Nanobody design against the ribonuclease P protein component from Bacteroidia

The target, ribonuclease P protein component: MIQIRHTFPPEERLKGVREISGLFTAGQSFLVYPVKVVWMLTDSHQTVPVRAAFSVSKKNFKKAVHRNLLKRRMKEAYRLQKHQLVMAAGEKKMICMFVYIAKEELPYPVIEKSLITATSRLGRNLKQATLK

The starting nanobody, numbered sequentially along the chain: QVQLVESGGGSAQPGGSLRLSCAVSGSNFDDQPMGWFRQAPGKQRELVARIIEIIDLINYADSVKGRFTISRDNGWNTVYLQSNSLKPEDSAVYYCNVKVYYFSSERAYNYWGQGTQVTVSS

Co-folded model of the target and the binder:
């Protein structure tokens, strides 16, 4: 029996100012409200198929406790869905970022539905994409 | 309609300071890359500093790191570049930029200001 792991370890985390800046300027994006997704193929030396980052606006949510709650909700939903991206990648590598853009705190089921749809769409994009 | 208006350019002595401002009209661009570029005569336009407010990201060109500071005014859609310890090689036309993604068309567009001249005496 093969058990799917639902962790989000450090090697799967997108960090680095230059890489994230490049993602927002050269990457493709789409919206599955309340989440904006930005993504691109990468030729980095990452050991995993996908690195992901999550963000919540300080402008829309002044208190860190609220931002951290929303980040945790997105991460939890991603952890449960990321296997779709791993299976779609083959030998390709991707970086992506999930950005919460709503001005109100939405409940987990809404965020989860968004992440399910977003990861499915990312999986299709990953299968079709070619590195440039 | 997106419009960018730069101000604050001018002349400075070496070691001096200037504060550039870019007022952005249209809509809120918290989730879009905004920044400053510059172009000296005979050179290609280069990134100086970029800010992406919604993810709290700031990126500087190596040539200005530690001397320049990019910031935003939360209420007014204005981007600033505080340019300290100016050198003659900082002389250029400085341009404000925002890259806006329109979900209805699924396209991204770069918008540029008219530019503001910065001249640092040699």
């Amino acid at each position: 029996m093969i058990q799917i792991r639902h962790t989000f370890p450090p090697e799967e985390r997108l960090k680095g100012v230059r890489e994230i800046s490049g993602l927002f300027t050269a990457g493709q994006s789409f919206l599955v409200y309340p989440v904006k997704v930005v993504w691109m193929l990468t030729d980095s030396h990452q050991t995993v198929p996908v690195r992901a980052a999550f963000s919540v606006s300080k402008k829309n949510f002044k208190k860190a406790v609220h931002r951290n709650l929303l980040k945790r909700r997105m991460k939890e939903a991603y952890r449960l869905q990321k296997h779709q991206l791993v299976m779609a990648a083959g030998e390709k590598k991707m970086i992506c970022m999930f950005v919460y853009i709503a001005k109100e705190e939405l409940p987990y089921p809404v965020i989860e539905k968004s992440l399910i749809t977003a990861t499915s769409r990312l999986g299709r994009n990953l299968k079709q994409a070619t590195l440039k | 309609q997106v419009q960018l208006v730069e101000s604050g350019g001018g002349s400075a002595q070496p070691g001096g300071s200037l504060r550039l401002s870019c007022a952005v009209s249209g809509s809120n661009f918290d989730d879009q890359p905004m920044g400053w570029f510059r172009q000296a005569p005979g050179k290609q336009r280069e990134l100086v500093a970029r800010i992406i407010e919604i993810i709290d990201l700031i990126n500087y060109a190596d040539s200005v790191k530690g001397r320049f500071t990019i910031s935003r005014d939360n209420g007014w859609n204005t981007v600033y570049l505080q340019s300290n310890s100016l050198k003659p090689e900082d002389s250029a036309v400085y341009y404000c930029n925002v890259k806006v993604y329109y979900f209805s068309s699924e396209r991204a567009y770069n918008y540029w200001g008219q530019g503001t001249q910065v001249t640092v005496s040699s």

All structures and binding effects described here were predicted by computation, and none was measured in a laboratory.

The first step applied R50K+I55R+F103G to the starting design, which served as the template. Binder R50 had hydrogen bonded to target S21 and lain against T25, I55 had nestled among target F24, S55, M97 and V99, and F103 had touched target F30, L31 and K36. The variant was predicted to come out far behind the template and was dropped. It had no reliable pose, and the loss could not be assigned to any one mutation.

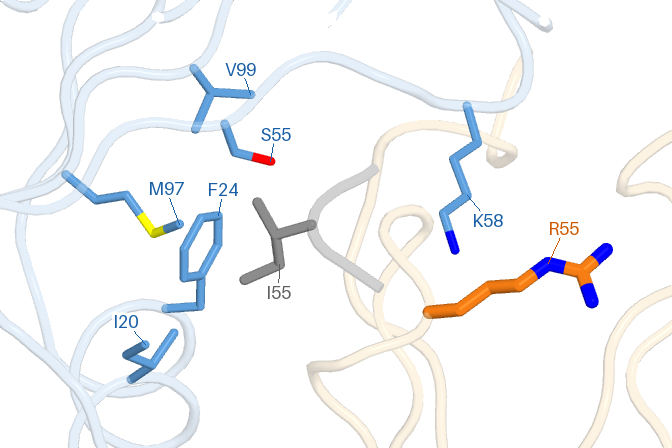
I55R laid onto the earlier pose near target F24, S55, M97 and V99, with the old side chain gray, the new one orange and target residues blue. Here and below, any dashes link polar atoms that lie close in one sampled model; only those that persist from model to model count as bonds in the text.

Step 2 tried D30S+I55M+N59Y+K99E. Besides I55, this replaced D30, which formed a salt bridge with target K59; N59, which touched target V17 and S21; and K99, which lay against target T25 and hydrogen bonded to its backbone. The target was expected to be held far more weakly, so the template stayed. Again the binder could not be placed with confidence, and the four effects were inseparable.

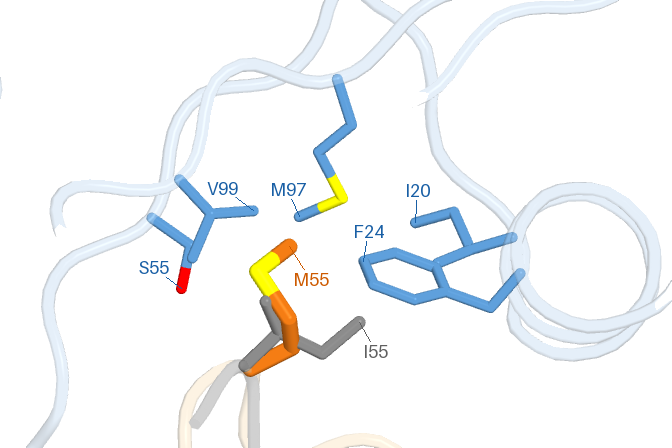
I55M laid onto the earlier pose, with target I20, F24, S55, M97 and V99.

Step 3 made D30E alone, lengthening the acid that paired with target K59. With it, the binder was modelled to grip about as well as before, and the mutation was not kept. E30 found no stable partner, which suggested that the salt bridge had contributed little.

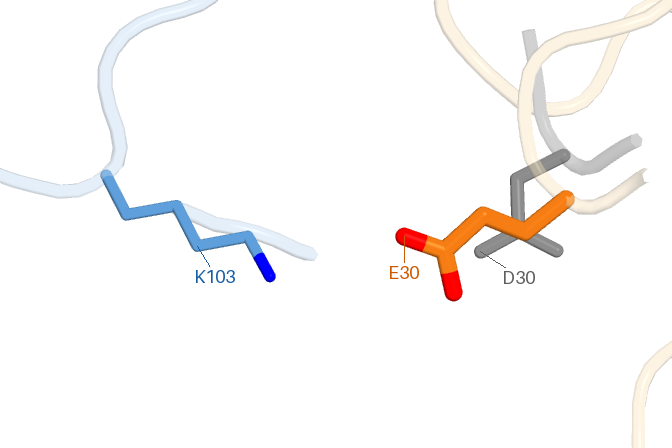
D30E near target K103, with the old binder laid onto the new pose.

Step 4 combined N28D+I54V+K99R. Binder N28 had no lasting contact, I54 rested on target S57 and V99, and K99 engaged target T25. Predicted affinity was lower than the template's, and the set was discarded. Without a trustworthy pose, even these modest substitutions could not be judged individually.

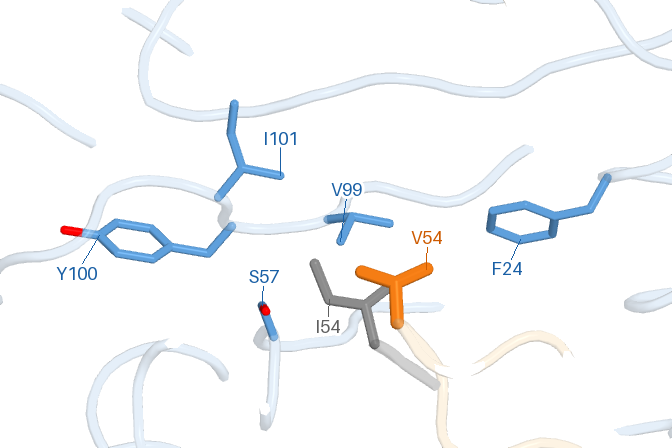
I54V with target F24, S57, V99 and I101.

Step 5 tested L57R, at a CDR2 leucine that lay against V17, I20 and S21 on a target helix. It was predicted to fall far behind the template and was rejected. No dependable pose emerged. A charge probably suited this largely nonpolar helix face poorly, particularly on a target already rich in lysine and arginine.

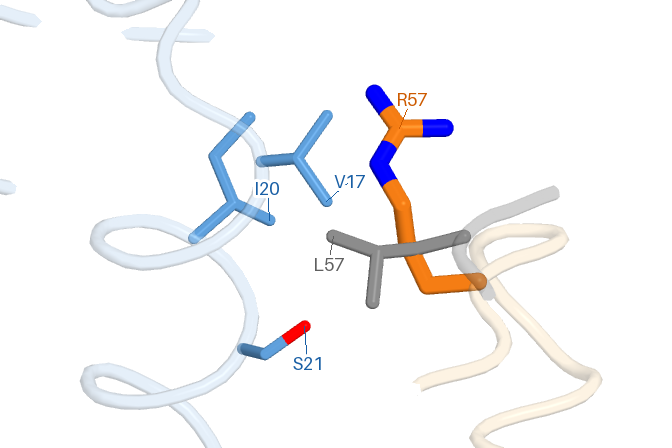
L57R with target V17, I20 and S21.

Step 6 isolated I55K, replacing the isoleucine seated among target F24, S55, M97 and V99. The computed hold on the target was far weaker, and the template stood. The pose was again uncertain. Lysine likely paid heavily for bringing its charge out of water into a mostly hydrophobic pocket.

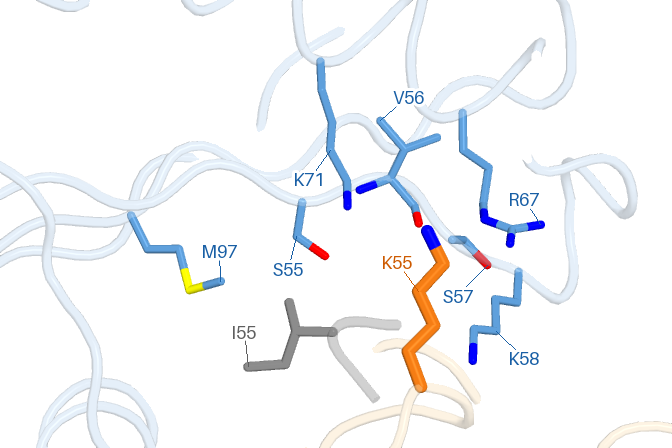
I55K laid onto the earlier pose, with target S55, K58, R67, K71 and M97.

Step 7 introduced N59I, where the binder's asparagine touched target V17 and S21. The predicted grip was about the same, so N59 remained. Isoleucine kept both contacts and added target R18, while binder I54 lost touch with target S57. This position appeared to tolerate either a polar or a nonpolar side chain.

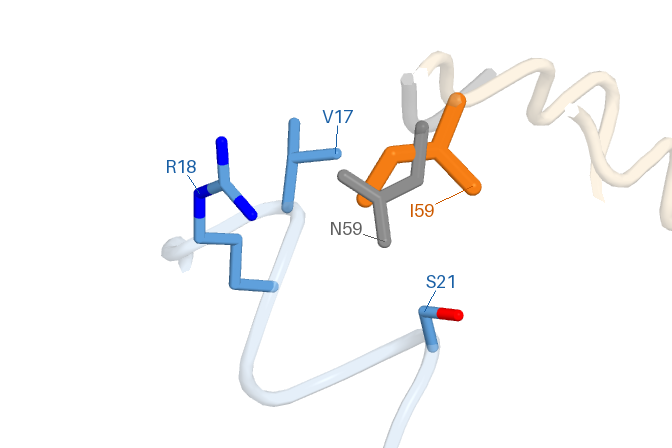
N59I with target V17, R18 and S21.

Step 8 made Y101R in CDR3, where the tyrosine hydrogen bonded to the backbone of target S29. Predicted affinity was higher, and the variant became the template. R101 hydrogen bonded to the backbone of target T25, A26 and G27 and lay against the latter two. A target helix ends here, and such ends typically expose carbonyl oxygens. Arginine can donate to several at once, which plausibly explained the gain.

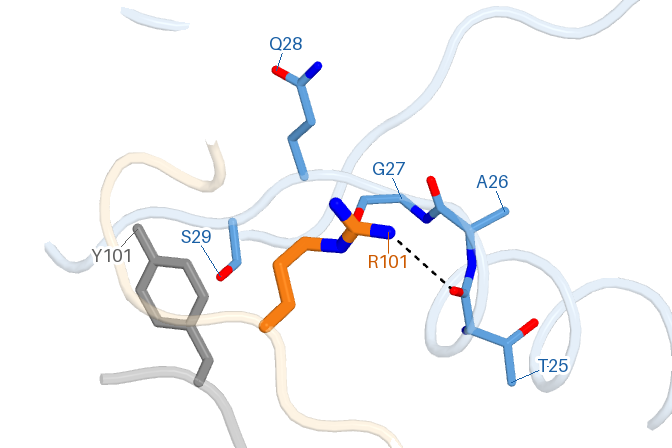
Y101R with target T25, A26, G27, Q28 and S29.

Step 9 tried I55S, putting a small polar residue in place of the isoleucine that met target F24, M97 and V99. It was expected to finish far behind the template and was dropped. No convincing pose was found. Since serine is uncharged, the pocket seemed to need nonpolar bulk as well as freedom from charge.

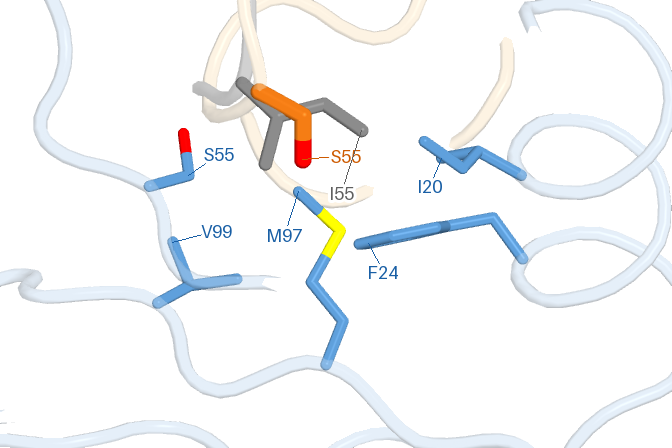
I55S laid onto the earlier pose, with target I20, F24, S55, M97 and V99.

Step 10 tested E53I, at a binder glutamate that only grazed target S57 and K59. The target was predicted to be held about equally tightly, and E53 stayed. I53 settled against target K59, as did binder D30, but these contacts with a flexible loop lysine apparently brought no net benefit.

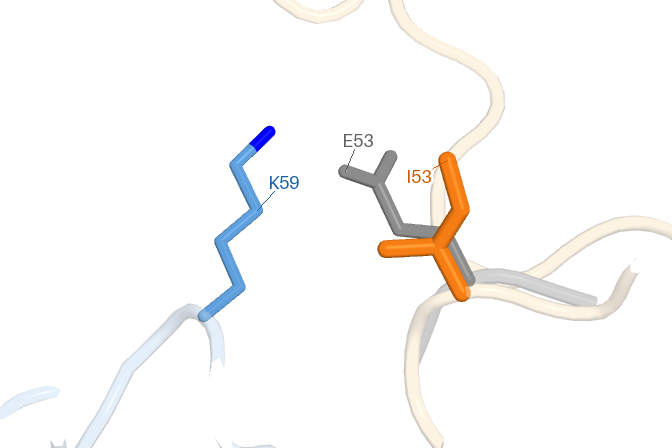
E53I with target K59.

Step 11 made D56E. The binder's aspartate had touched target S57 and K58 and hydrogen bonded to the K58 backbone. With glutamate, the modelled grip was worse, and the mutation was rejected. E56 preserved both interactions with target K58 but no longer touched S57. The shorter acid perhaps fitted this loop more closely, with less flexibility to give up on binding.

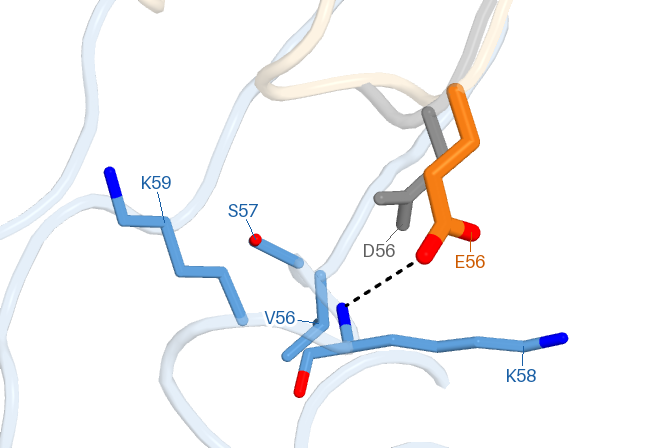
D56E with target V56, S57, K58 and K59.

Step 12 introduced F103L, where the CDR3 phenylalanine rested on target F30, L31 and K36. Computed affinity rose, and L103 joined R101 in the template. The leucine lay against target S29 and F30 instead. A smaller hydrophobic residue may have sat more easily beside this strand, although the contacts alone did not explain the gain.

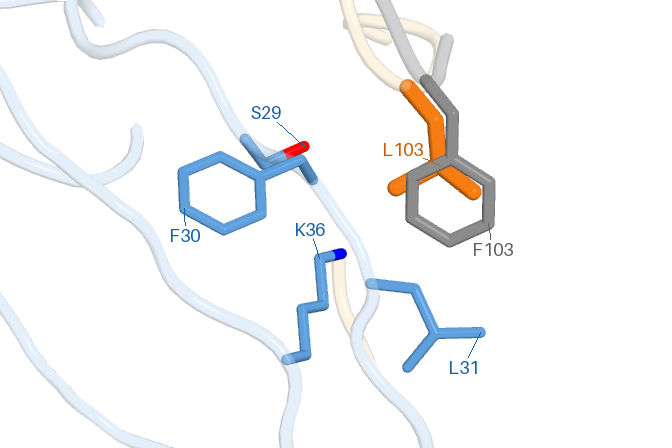
F103L with target S29, F30, L31 and K36.

Step 13 combined P33V+I54L+K99V. Binder P33 had covered target F24 and T25, I54 had touched target V99, and K99 had contacted target T25 and its backbone. The variant was predicted to come out ahead of the template, and all three mutations were carried forward. V33 kept the proline's contacts, L54 reached target F24 and K36 as well as V99, and the binder's new V99 stayed against target T25 without the hydrogen bond. Binder D30 also switched its salt bridge from target K59 to K36. Fuller nonpolar coverage around target F24 and T25 was a plausible reason, but no single mutation could be credited.

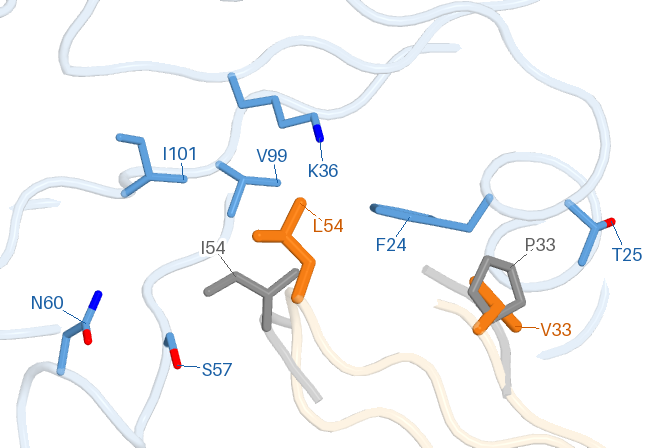
I54L and P33V with target F24, T25, K36 and V99.

Step 14 made I55R by itself, on a template in which I55 touched target F24, M97 and V99. The expected hold was weaker, and isoleucine was retained. Arginine lay against target I20 and M97 and hydrogen bonded to S55, but gave up F24 and V99. Binder E106 also lost its salt bridge to target R121. As with lysine and serine, a polar group seemed a poor exchange for hydrophobic filling of this pocket.

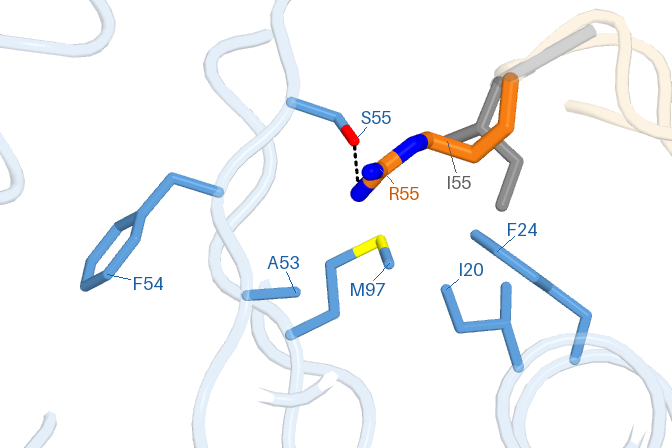
I55R with target I20, F24, S55 and M97, the old binder laid onto the new pose.

Step 15 tried L57Y+R101K+L103F. Binder L57 touched target V17 and I20, R101 hydrogen bonded to target S29 and the backbone of F24 and G27, and L103 by now only brushed target L31. The binder was predicted to grip far worse, and the set was discarded. Y57 kept the leucine's partners, K101 retained only the bond to target G27, and F103 had no persistent contact. The thinner hydrogen bonding fitted the case for arginine at 101, but any of the three mutations could have contributed.

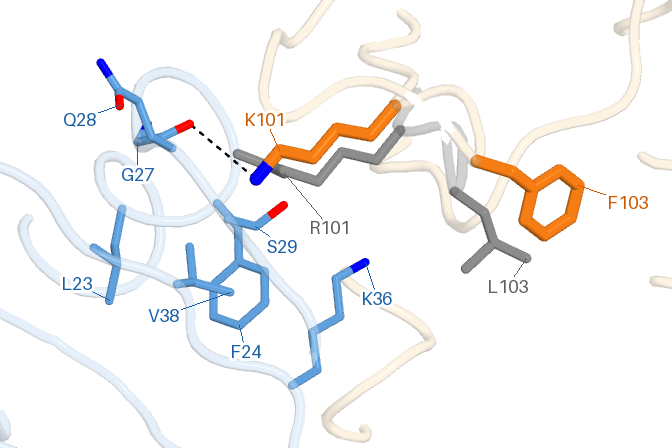
R101K and L103F with target F24, G27, S29 and K36.

Step 16 tested E106L. This CDR3 glutamate lay against target S29, shared a main-chain hydrogen bond with it, and formed a salt bridge with target R121. Predicted affinity fell, so E106 stayed. Leucine kept only the main-chain bond, and binder R101 lost its own bond to target S29. The acid probably both paired with the target's arginine and helped organize this part of the interface.

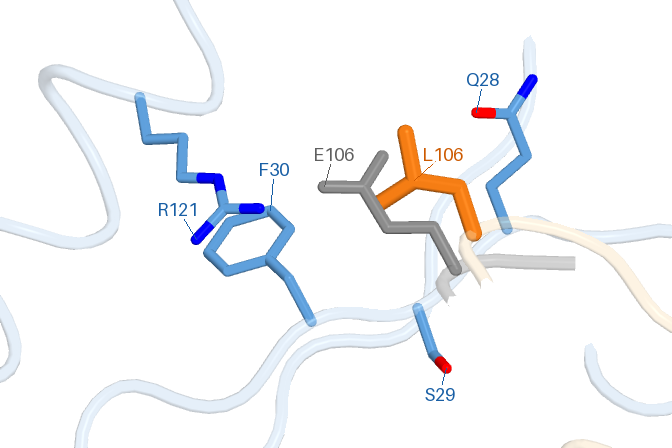
E106L with target Q28, S29, F30 and R121.

Step 17 combined D30E+Q32P+M34L+A108P. Binder D30 paired with target K36, Q32 and M34 had no regular target contact, and A108 skimmed target T25 and G27. The variant was computed to finish ahead and became the template. E30 maintained the salt bridge, P32 and L34 still made no lasting contact, and P108 sat against target T25, A26 and G27. Nearby, binder R50 traded its hydrogen bond to target S21 for simple contact, and L57 left target V17. The added packing at the helix end, or stiffening of the loops by proline, may have helped, but the mutations were not separated.

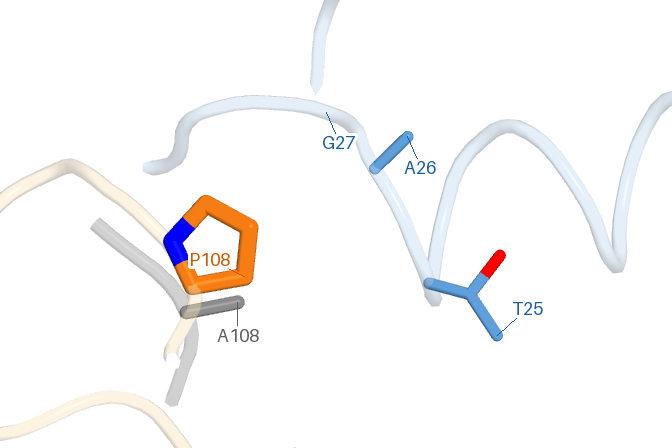
A108P with target T25, A26 and G27.

Step 18 made I52F, at a CDR2 isoleucine that touched target I20, S21 and F24. The target was predicted to be held more weakly, and the mutation was rejected. F52 kept target S21 and F24 but lost I20, while binder V33 came off target F24 and R50 came off S21. The ring was probably too bulky and disturbed its neighbors.

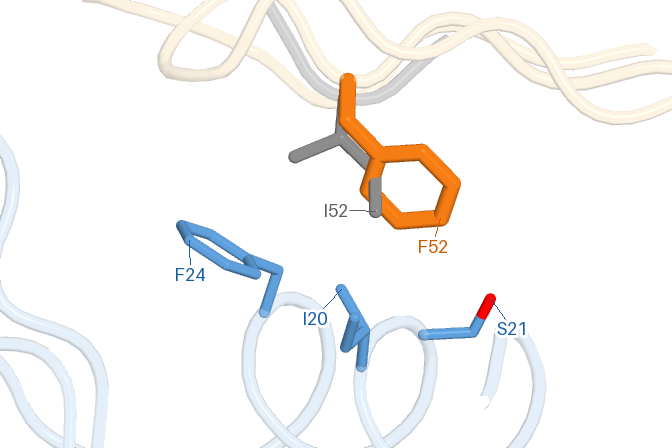
I52F with target I20, S21 and F24.

The best design overall came from step 17 and carried D30E+Q32P+P33V+M34L+I54L+K99V+Y101R+F103L+A108P. It was predicted to bind far better than the starting nanobody, with a confidently modelled interface.

Its sequence: QVQLVESGGGSAQPGGSLRLSCAVSGSNFEDPVLGWFRQAPGKQRELVARIIELIDLINYADSVKGRFTISRDNGWNTVYLQSNSLKPEDSAVYYCNVVVRYLSSERPYNYWGQGTQVTVSS

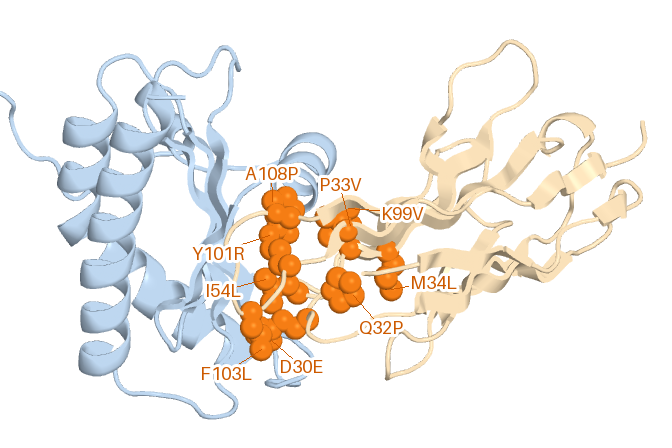
The whole final complex, with the target pale blue, the binder pale orange and side chains that differ from the start as orange spheres.

For this target, the predictions favored an aliphatic core around target F24. Binder I55 filled the pocket that F24 forms with target S55, M97 and V99, supported by I52, L54 and V33, while binder V99 covered target T25. At the end of the target helix, they favored arginine at binder position 101 to hydrogen bond with the backbone, with P108 alongside, and leucine over phenylalanine at 103. The residues at 33, 54, 99 and 108 were supported only as parts of combinations.

Around that core, the models favored acids facing the target's basic residues: E106 at target R121, the short D56 at the K58 backbone, and E30 and D31 near K36, with D31 also reaching K59. Binder positions 30, 53 and 59 tolerated the single substitutions tried. The predictions argued against charged or small polar residues at 55, arginine at 57, an aromatic ring at 52, a longer acid at 56, and replacing the acid at 106 with a hydrophobic side chain.